The target is a bacterial plasmid stabilization protein.

Target sequence: MTIFYEERFEFDISEVVEYISEDSRAKGKKFAREIRQAILKIPAFPYKHRQSIYFKDDTIRDLIYKGYVIAYMIDEESESITILGMIKYKEKW

Starting nanobody, numbered sequentially along the chain: EVQLVESGGGVVQPGGSLRLSCAASGSISDRNVRAWYRQAPGKQRELVALILDDDSTESADSVKGRFTISRVNAKDTVYLQMNSLRPEDTALYYCYMANLRGRVAEVYWGQGTLVTVSS

Structure prediction before any mutation:
């Protein structure tokens, strides 16, 4: 199984981490590490998280962590997961 | 391509200790992430411990204080030191690798090594 990270996701997480780091650089680093850990657990149970309420697509799931939503797409044919982006819960994409 | 080989499983009494090893071979990136998962009979596979490429770690609440993940990068090997073992730790233990290159992570699983904790 392969995980792809879209450029949007990398931009989104860097913005969130930068925001958190203005309060505390240590908290920013910890948050980034926790997000990476959460994403790397997806391959064990790709469908564990609920169907996305934002994209209206059964192959897109929402991983929710500390008030943020990470949207990811499952492609069973290619045995891949694509990390699409990250937003604060209830914000618009 | 990467292959993972676990070793070190066996039968141990409650309260005992065991150390699992996972050797990786093949095209291994400098930015690889390693973990141990386990699956007990009739249960879903669960994360036991994870170590990132910066050596930061996470462990399941059920094993915190008892299990320690570590790695030796020169040998591409990770270890799981399991102390104060309990019957509920009985499971098939799998090693895991995410091999990161740029914006892609390839995920590999080992074959598993059995740990049995019984009187």
């Amino acid at each position: 199984m392969t995980i792809f990270y879209e450029e949007r996701f990398e931009f989104d997480i860097s913005e969130v981490v930068e925001y958190i780091s203005e309060d505390s650089r240590a908290k920013g680093k910890k948050f980034a590490r926790e997000i990476r850990q959460a994403i790397l657990k997806i391959p064990a149970f790709p469908y564990k998280h609920r169907q996305s309420i934002y994209f209206k697509d059964d192959t897109i799931r929402d991983l929710i962590y500390k008030g943020y939503v990470i949207a990811y797409m499952i492609d069973e044919e290619s045995e891949s997961i694509t990390i699409l982006g990250m937003i604060k819960y209830k914000e618009k994409w | 391509e990467v292959q993972l080989v676990e070793s070190g499983g066996g039968v141990v009494q409650p309260g005992g200790s065991l150390r699992l090893s996972c050797a990786a071979s093949g095209s291994i990136s400098d930015r690889n992430v390693r973990a141990w998962y386990r699956q007990a009979p009739g249960k879903q596979r669960e994360l036991v411990a994870l170590i990132l490429d910066d050596d930061s770690t996470e462990s399941a609440d059920s094993v915190k204080g008892r299990f320690t993940i570590s790695r030796v990068n020169a040998k591409d090997t990770v270890y799981l030191q399991m102390n104060s073992l309990r019957p509920e730790d009985t499971a098939l233990y799998y090693c895991y690798m995410a091999n990161l290159r740029g914006r892609v992570a390839e995920v590999y699983w080992g074959q598993g090594t059995l740990v049995t904790v019984s009187s």

All structures and outcomes here are computational predictions, and none has been confirmed by experiment.

## Candidate 1: positions 58, 96 and 106

The nanobody received leucine in place of Glu58, aspartate in place of Tyr96 and leucine in place of Glu106, and predicted binding was far weaker. No reliable pose emerged. Glu58 had formed a salt bridge with the target's Lys41, and Tyr96 a hydrogen bond to the backbone of target Leu40, while Glu106 had made little contact. Losing either polar interaction could have mattered.

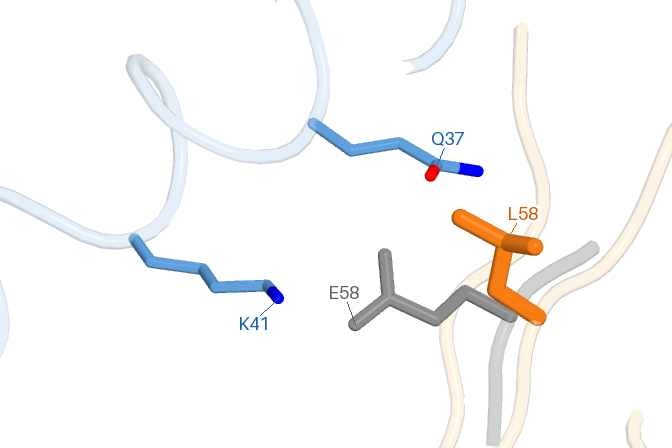
Leucine in place of Glu58, overlaid on the earlier pose near Gln37 and Lys41, with the old side chain gray, the new one orange and target residues blue. In every panel, a dashed line is a polar contact in that particular model; a bond that most other predictions lack is treated as absent in the text.

## Candidate 2: position 52

Valine in place of Leu52 sharply lowered predicted affinity. This CDR2 leucine had rested against Arg33 and Gln37 on a target helix, and the mutant could not be placed with confidence. Valine, one carbon smaller, may have been too short to cover that surface.

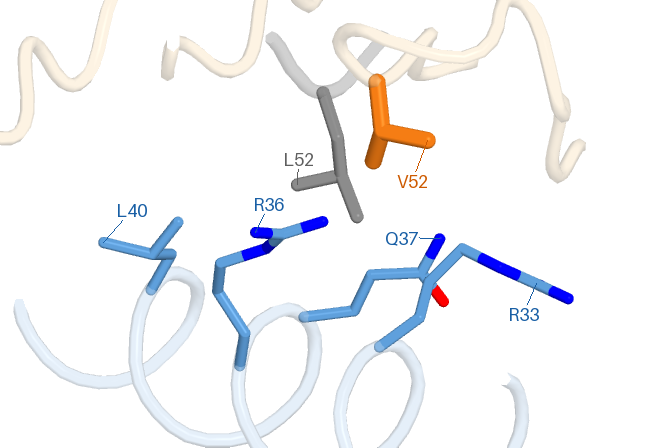
Valine in place of Leu52, beside target Arg33, Arg36, Gln37 and Leu40.

## Candidate 3: positions 50, 56 and 105

With valine in place of Leu50, phenylalanine in place of Ser56 and leucine in place of Ala105, the design badly underperformed in silico. Leu50 and Ser56 had only grazed the target, whereas CDR3's Ala105 had been hydrogen-bonded, backbone to backbone, with target Ile3. Added bulk might have disturbed this strand pairing, but the pose was too uncertain to tell.

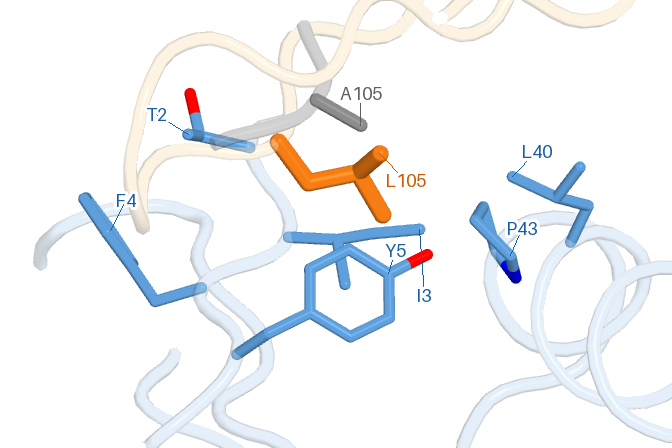
Leucine in place of Ala105, overlaid on the earlier pose near target Ile3, Phe4 and Tyr5.

## Candidate 4: position 33

Glutamate in place of Val33 strengthened the modelled interaction. The CDR1 valine had touched the target's Leu40. Glutamate preserved that contact and added a salt bridge to target Arg36, while the nanobody's Arg31 no longer lay close to that like charge. Better charge matching probably explained the gain, and this candidate became the running best.

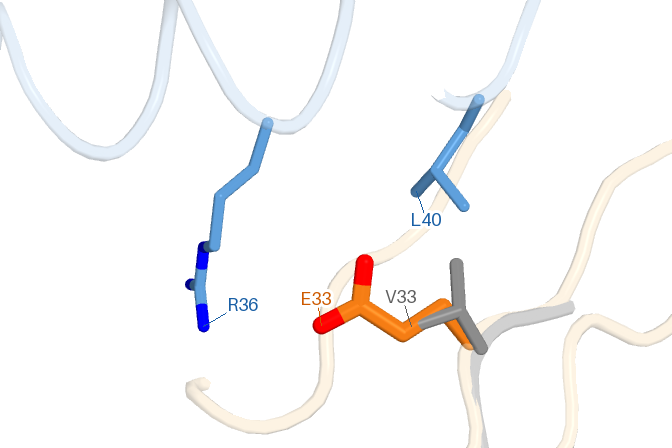
Glutamate in place of Val33, with target Arg36 and Leu40.

## Candidate 5: position 103

Predicted affinity fell steeply with serine in place of Arg103. The CDR3 arginine had hydrogen-bonded to the backbone of target Tyr5 and lain along Tyr5, Glu7 and Glu10. The mutant had no dependable pose, suggesting that this version of the loop relied on the long, positive side chain beside that acidic patch.

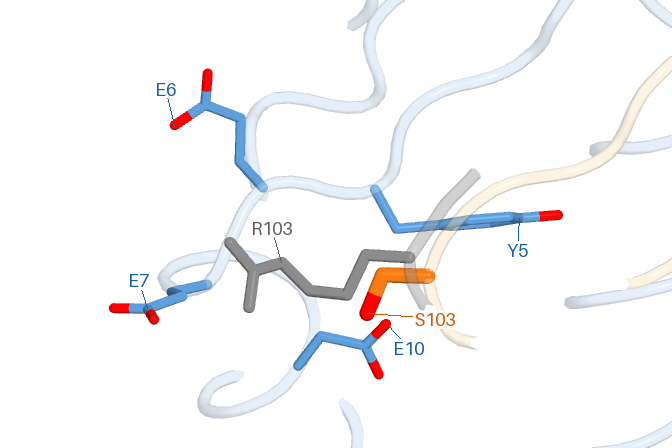
Serine in place of Arg103, near target Tyr5, Glu7 and Glu10.

## Candidate 6: position 100

Aspartate in place of Leu100 made predicted binding much weaker. The new CDR3 side chain formed a salt bridge with target Arg36, but the leucine's contact with target Tyr5 vanished, as did Arg103's packing against that ring. In this setting, the ion pair apparently could not repay the lost packing.

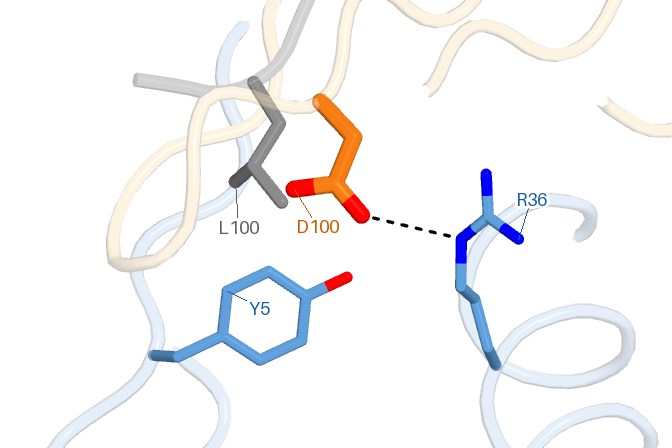
Aspartate in place of Leu100, with target Tyr5 and Arg36.

## Candidate 7: positions 50, 58 and 104

Threonine in place of Leu50, serine in place of Glu58 and alanine in place of Val104 together weakened the modelled interaction greatly. Thr50 and Ser58 both hydrogen-bonded to target Gln37, replacing leucine's packing there and glutamate's salt bridge to target Lys41. Ala104 still met target Phe4, with a smaller side chain. New hydrogen bonds seemingly did not compensate for trimming all three residues.

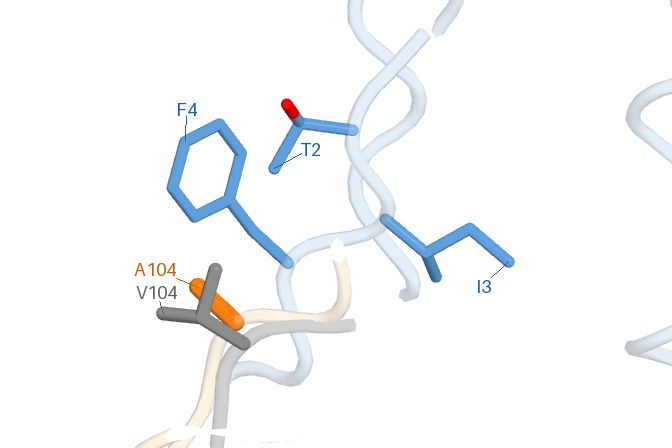
Alanine in place of Val104, beside target Thr2, Ile3 and Phe4.

## Candidate 8: position 104

A design with lysine in place of Val104 underperformed the running best by a wide margin in silico. Lysine kept valine's contact with target Phe4 and also reached Thr2, so the contacts alone did not explain the decline. One possibility is that a charged group was costly to hold against this uncharged stretch of strand.

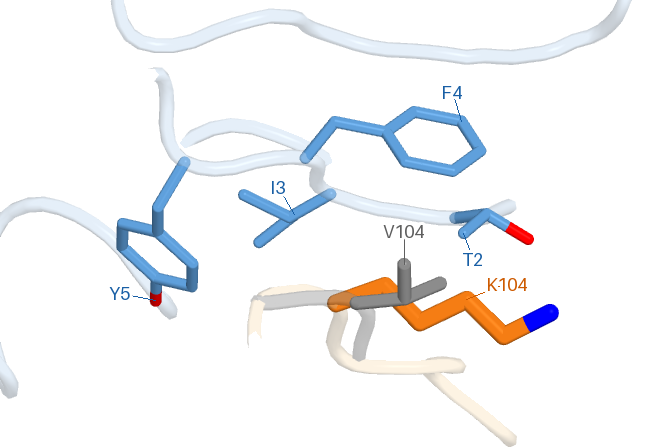
Lysine in place of Val104, near target Thr2 and Phe4.

## Candidate 9: position 103

Tyrosine in place of Arg103 left predicted affinity far lower, and no trustworthy pose was found. Tyrosine is large, but it lacks arginine's flexibility and charge. Size alone therefore seemed unable to reproduce the fit along the target's Tyr5, Glu7 and Glu10.

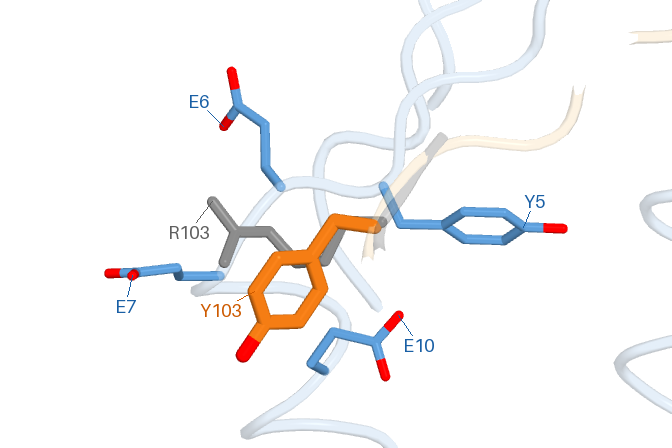
Tyrosine in place of Arg103, near target Tyr5, Glu7 and Glu10.

## Candidate 10: positions 98, 100 and 103

Leucine in place of Ala98, aspartate in place of Leu100 and serine in place of Arg103 increased predicted affinity. Ala98 had scarcely reached target Leu40, but leucine nestled against both Ile3 and Leu40, and the nanobody's Tyr96 gained packing against Leu40 too. Asp100 made no stable target contact, and Ser103 kept only the backbone pairing with target Tyr5.

The mutations at 100 and 103 had each been very damaging alone. A new hydrophobic anchor at 98 may have made the old side chains dispensable, although Leu98 was never tested separately. All three mutations were carried into the new running best.

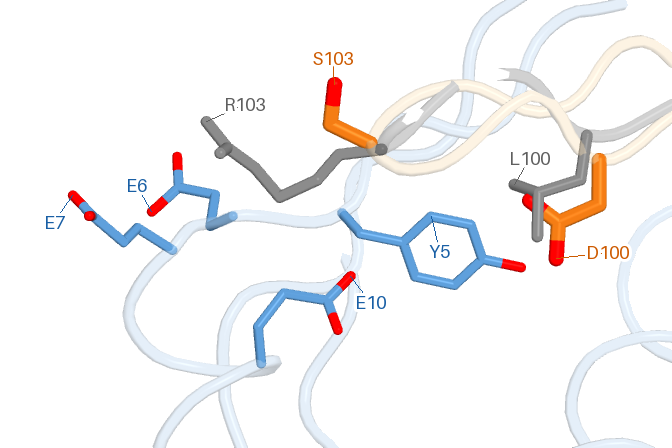
Serine in place of Arg103 and aspartate in place of Leu100, with target Tyr5, Glu7 and Glu10.

## Candidate 11: positions 35, 103 and 105

The modelled interaction became much weaker with isoleucine in place of Ala35, tryptophan in place of Ser103 and threonine in place of Ala105. Ile35 lost alanine's faint contact with target Leu40. Trp103 and Thr105 preserved the backbone pairing, and threonine added contacts with target Ile3 and Tyr5. However, Leu98 parted from target Ile3, and Tyr96 stopped packing against Leu40. The larger residues may have unsettled this hydrophobic cluster.

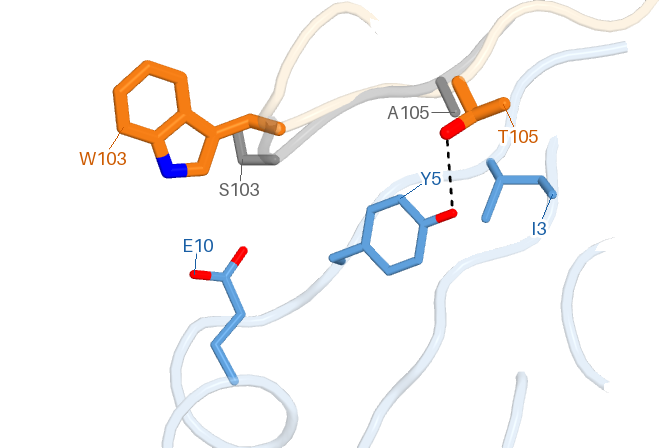
Threonine in place of Ala105 and tryptophan in place of Ser103, near target Ile3, Tyr5 and Glu10.

## Candidate 12: positions 33, 50 and 107

Aspartate in place of Glu33, tryptophan in place of Leu50 and leucine in place of Val107 gave far weaker predicted binding. Glu33 had paired with target Arg36, Leu50 had leaned on Gln37, and Val107 had fitted against Met1 and Pro43. A shorter acid or bulkier neighbors could have spoiled these fits, but the uncertain pose left the cause unresolved.

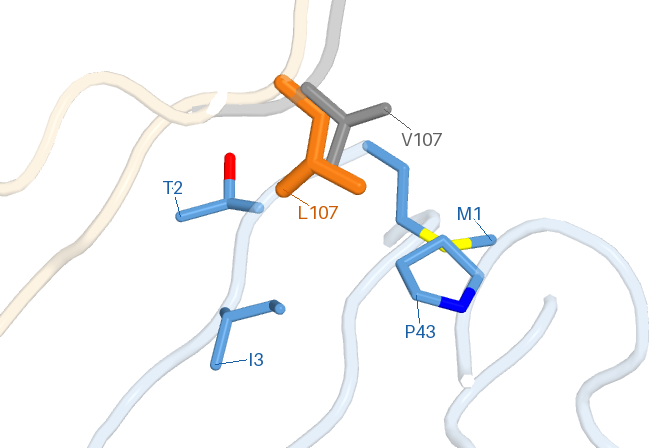
Leucine in place of Val107, near target Met1 and Pro43.

## Candidate 13: position 96

Predicted affinity decreased drastically with tryptophan in place of Tyr96, and the model settled on no convincing arrangement. Tyrosine had both touched target Leu40 and hydrogen-bonded to its backbone. Tryptophan is wider and lacks the hydroxyl, so it probably could not do both jobs in the same space.

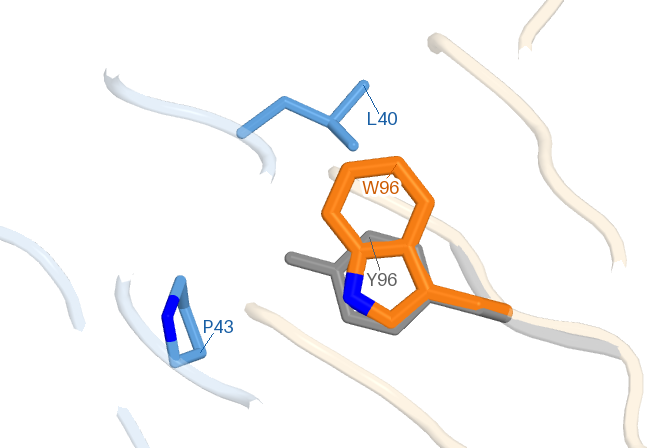
Tryptophan in place of Tyr96, overlaid on the earlier pose beside target Leu40 and Pro43.

## Candidate 14: position 53

With glutamine in place of Asp53, the design outperformed the running best in silico and replaced it. The CDR2 aspartate had formed a salt bridge with target Arg36, which glutamine only brushed. The contacts did not account for the gain, though a neutral residue may have eased the accumulation of negative charge from Glu33 and Asp100.

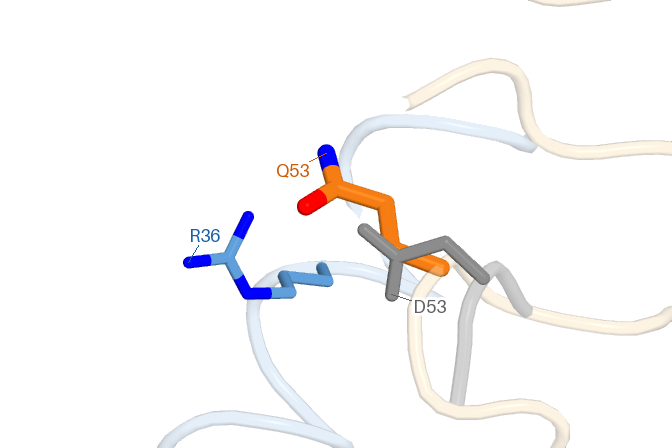
Glutamine in place of Asp53, beside target Arg36.

## Candidate 15: position 104

Phenylalanine in place of Val104 left predicted binding essentially unchanged. It retained the contact with target Phe4 and extended to Thr2, just as lysine had. The contrast suggested that this site tolerated hydrophobic bulk better than a positive charge. Valine was retained.

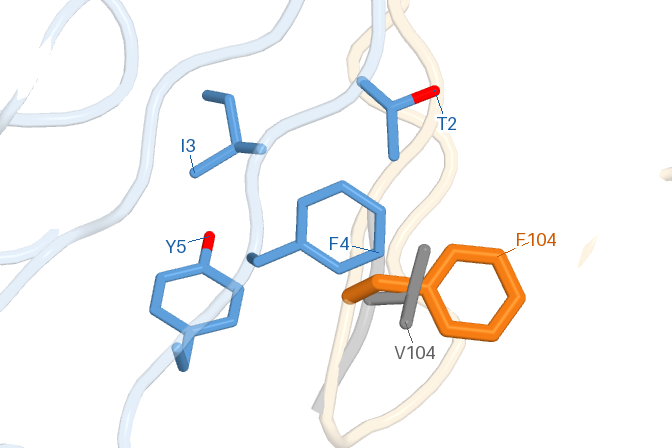
Phenylalanine in place of Val104, near target Thr2 and Phe4.

## Candidate 16: positions 50, 52 and 58

Isoleucine in place of Leu50, arginine in place of Leu52 and leucine in place of Glu58 caused a large drop in predicted affinity. All three original residues had contacted target Gln37, and Leu52 had also met Arg33. Arginine may have been repelled by this basic helix, but no pose was firm enough to check, and the mutations were not separated.

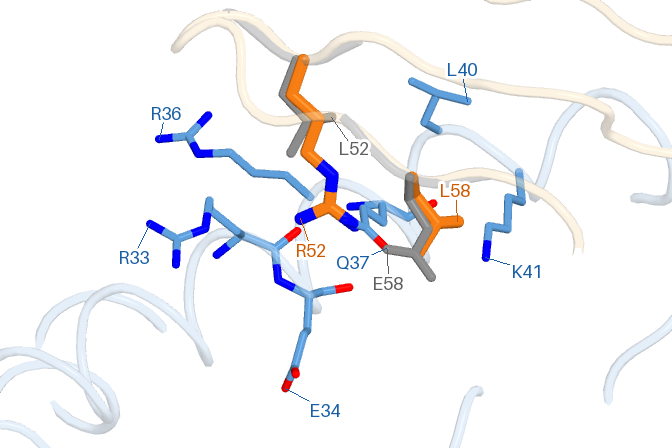
Arginine in place of Leu52 and leucine in place of Glu58, overlaid on the earlier pose near target Arg33, Gln37 and Lys41.

## Candidate 17: positions 52, 58 and 98

Predicted binding was far weaker with asparagine in place of Leu52, aspartate in place of Glu58 and tryptophan in place of Leu98. Asn52 and Asp58 exchanged packing for hydrogen bonds to target Gln37. Trp98 reached beyond target Ile3 and Leu40 to Ile39 and Pro43, while Val107 lost its packing against target Met1. Either crowding by tryptophan or lost nonpolar coverage of the helix could have been responsible.

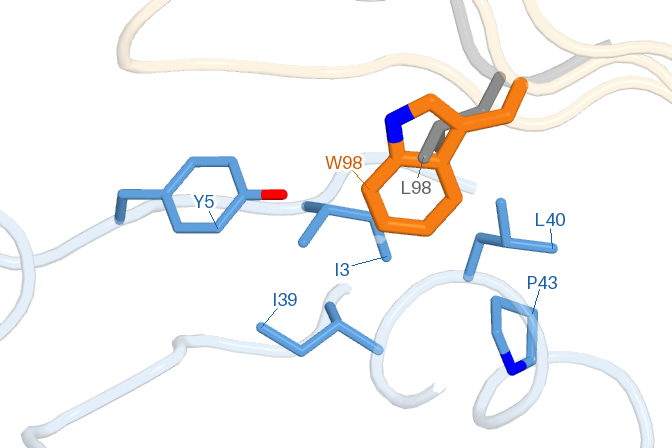
Tryptophan in place of Leu98, among target Ile3, Ile39, Leu40 and Pro43.

## Candidate 18: position 52

The modelled interaction held about steady with isoleucine in place of Leu52. Isoleucine covered the same target residues, Arg33 and Gln37, while Leu50 gained contact with target Leu40 and Glu58 lost it with Gln37. Since valine had fared so poorly in an earlier background, hydrophobic size seemed more important than branching. Leucine stayed.

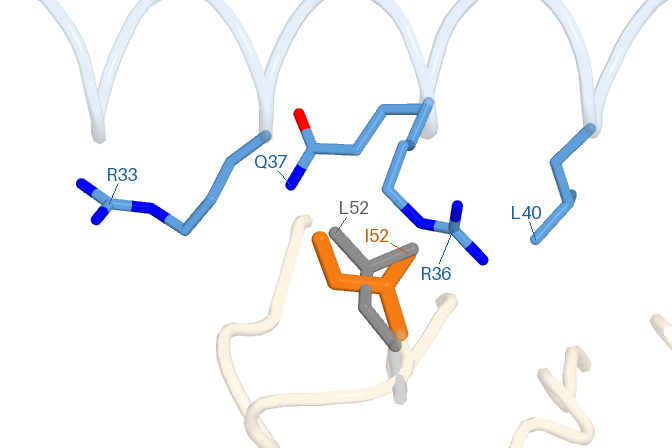
Isoleucine in place of Leu52, beside target Arg33 and Gln37.

## What the predictions favored

The best design overall was candidate 14, carrying Glu33, Gln53, Leu98, Asp100 and Ser103. Its interface was confidently modelled, and its predicted binding was far stronger than the starting nanobody's.

Final sequence: EVQLVESGGGVVQPGGSLRLSCAASGSISDRNERAWYRQAPGKQRELVALILQDDSTESADSVKGRFTISRVNAKDTVYLQMNSLRPEDTALYYCYMLNDRGSVAEVYWGQGTLVTVSS

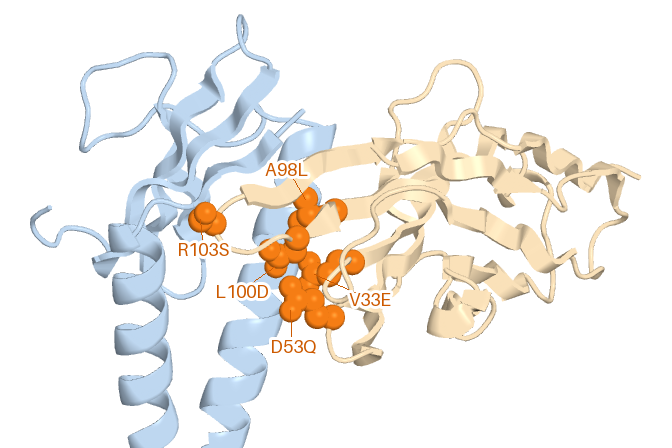
The final complex, with the target pale blue, the nanobody pale orange and side chains that differ from the start as orange spheres.

The predictions favored a CDR3 paired with the target's N-terminal strand, through backbone hydrogen bonds from Ser103, Ala105 and Val107 to target Tyr5, Ile3 and Met1. Position 104 suited valine or phenylalanine against target Phe4. Beside this strand, Leu98 spanned target Ile3 and Leu40, and Tyr96 supplied both a ring and a hydrogen bond at Leu40.

On the target's helix, leucine or isoleucine at nanobody position 52 best covered Arg33 and Gln37, supported by Leu50, Asp54 and Glu58. Framework residues completed the interface, with Leu47 against target Lys41, Tyr37 and Trp109 against Ala44, and Gln44 against Phe45. Glutamate at 33 helped when introduced, but no salt bridge persisted in the final model.

The predictions disfavored valine at 52, tryptophan at 96, lysine at 104, and changes to Leu100 or Arg103 made on their own. Combinations that traded packing around target Gln37 for hydrogen bonds also fared poorly. Above all, they favored intact backbone pairing flanked by well-fitted hydrophobic side chains.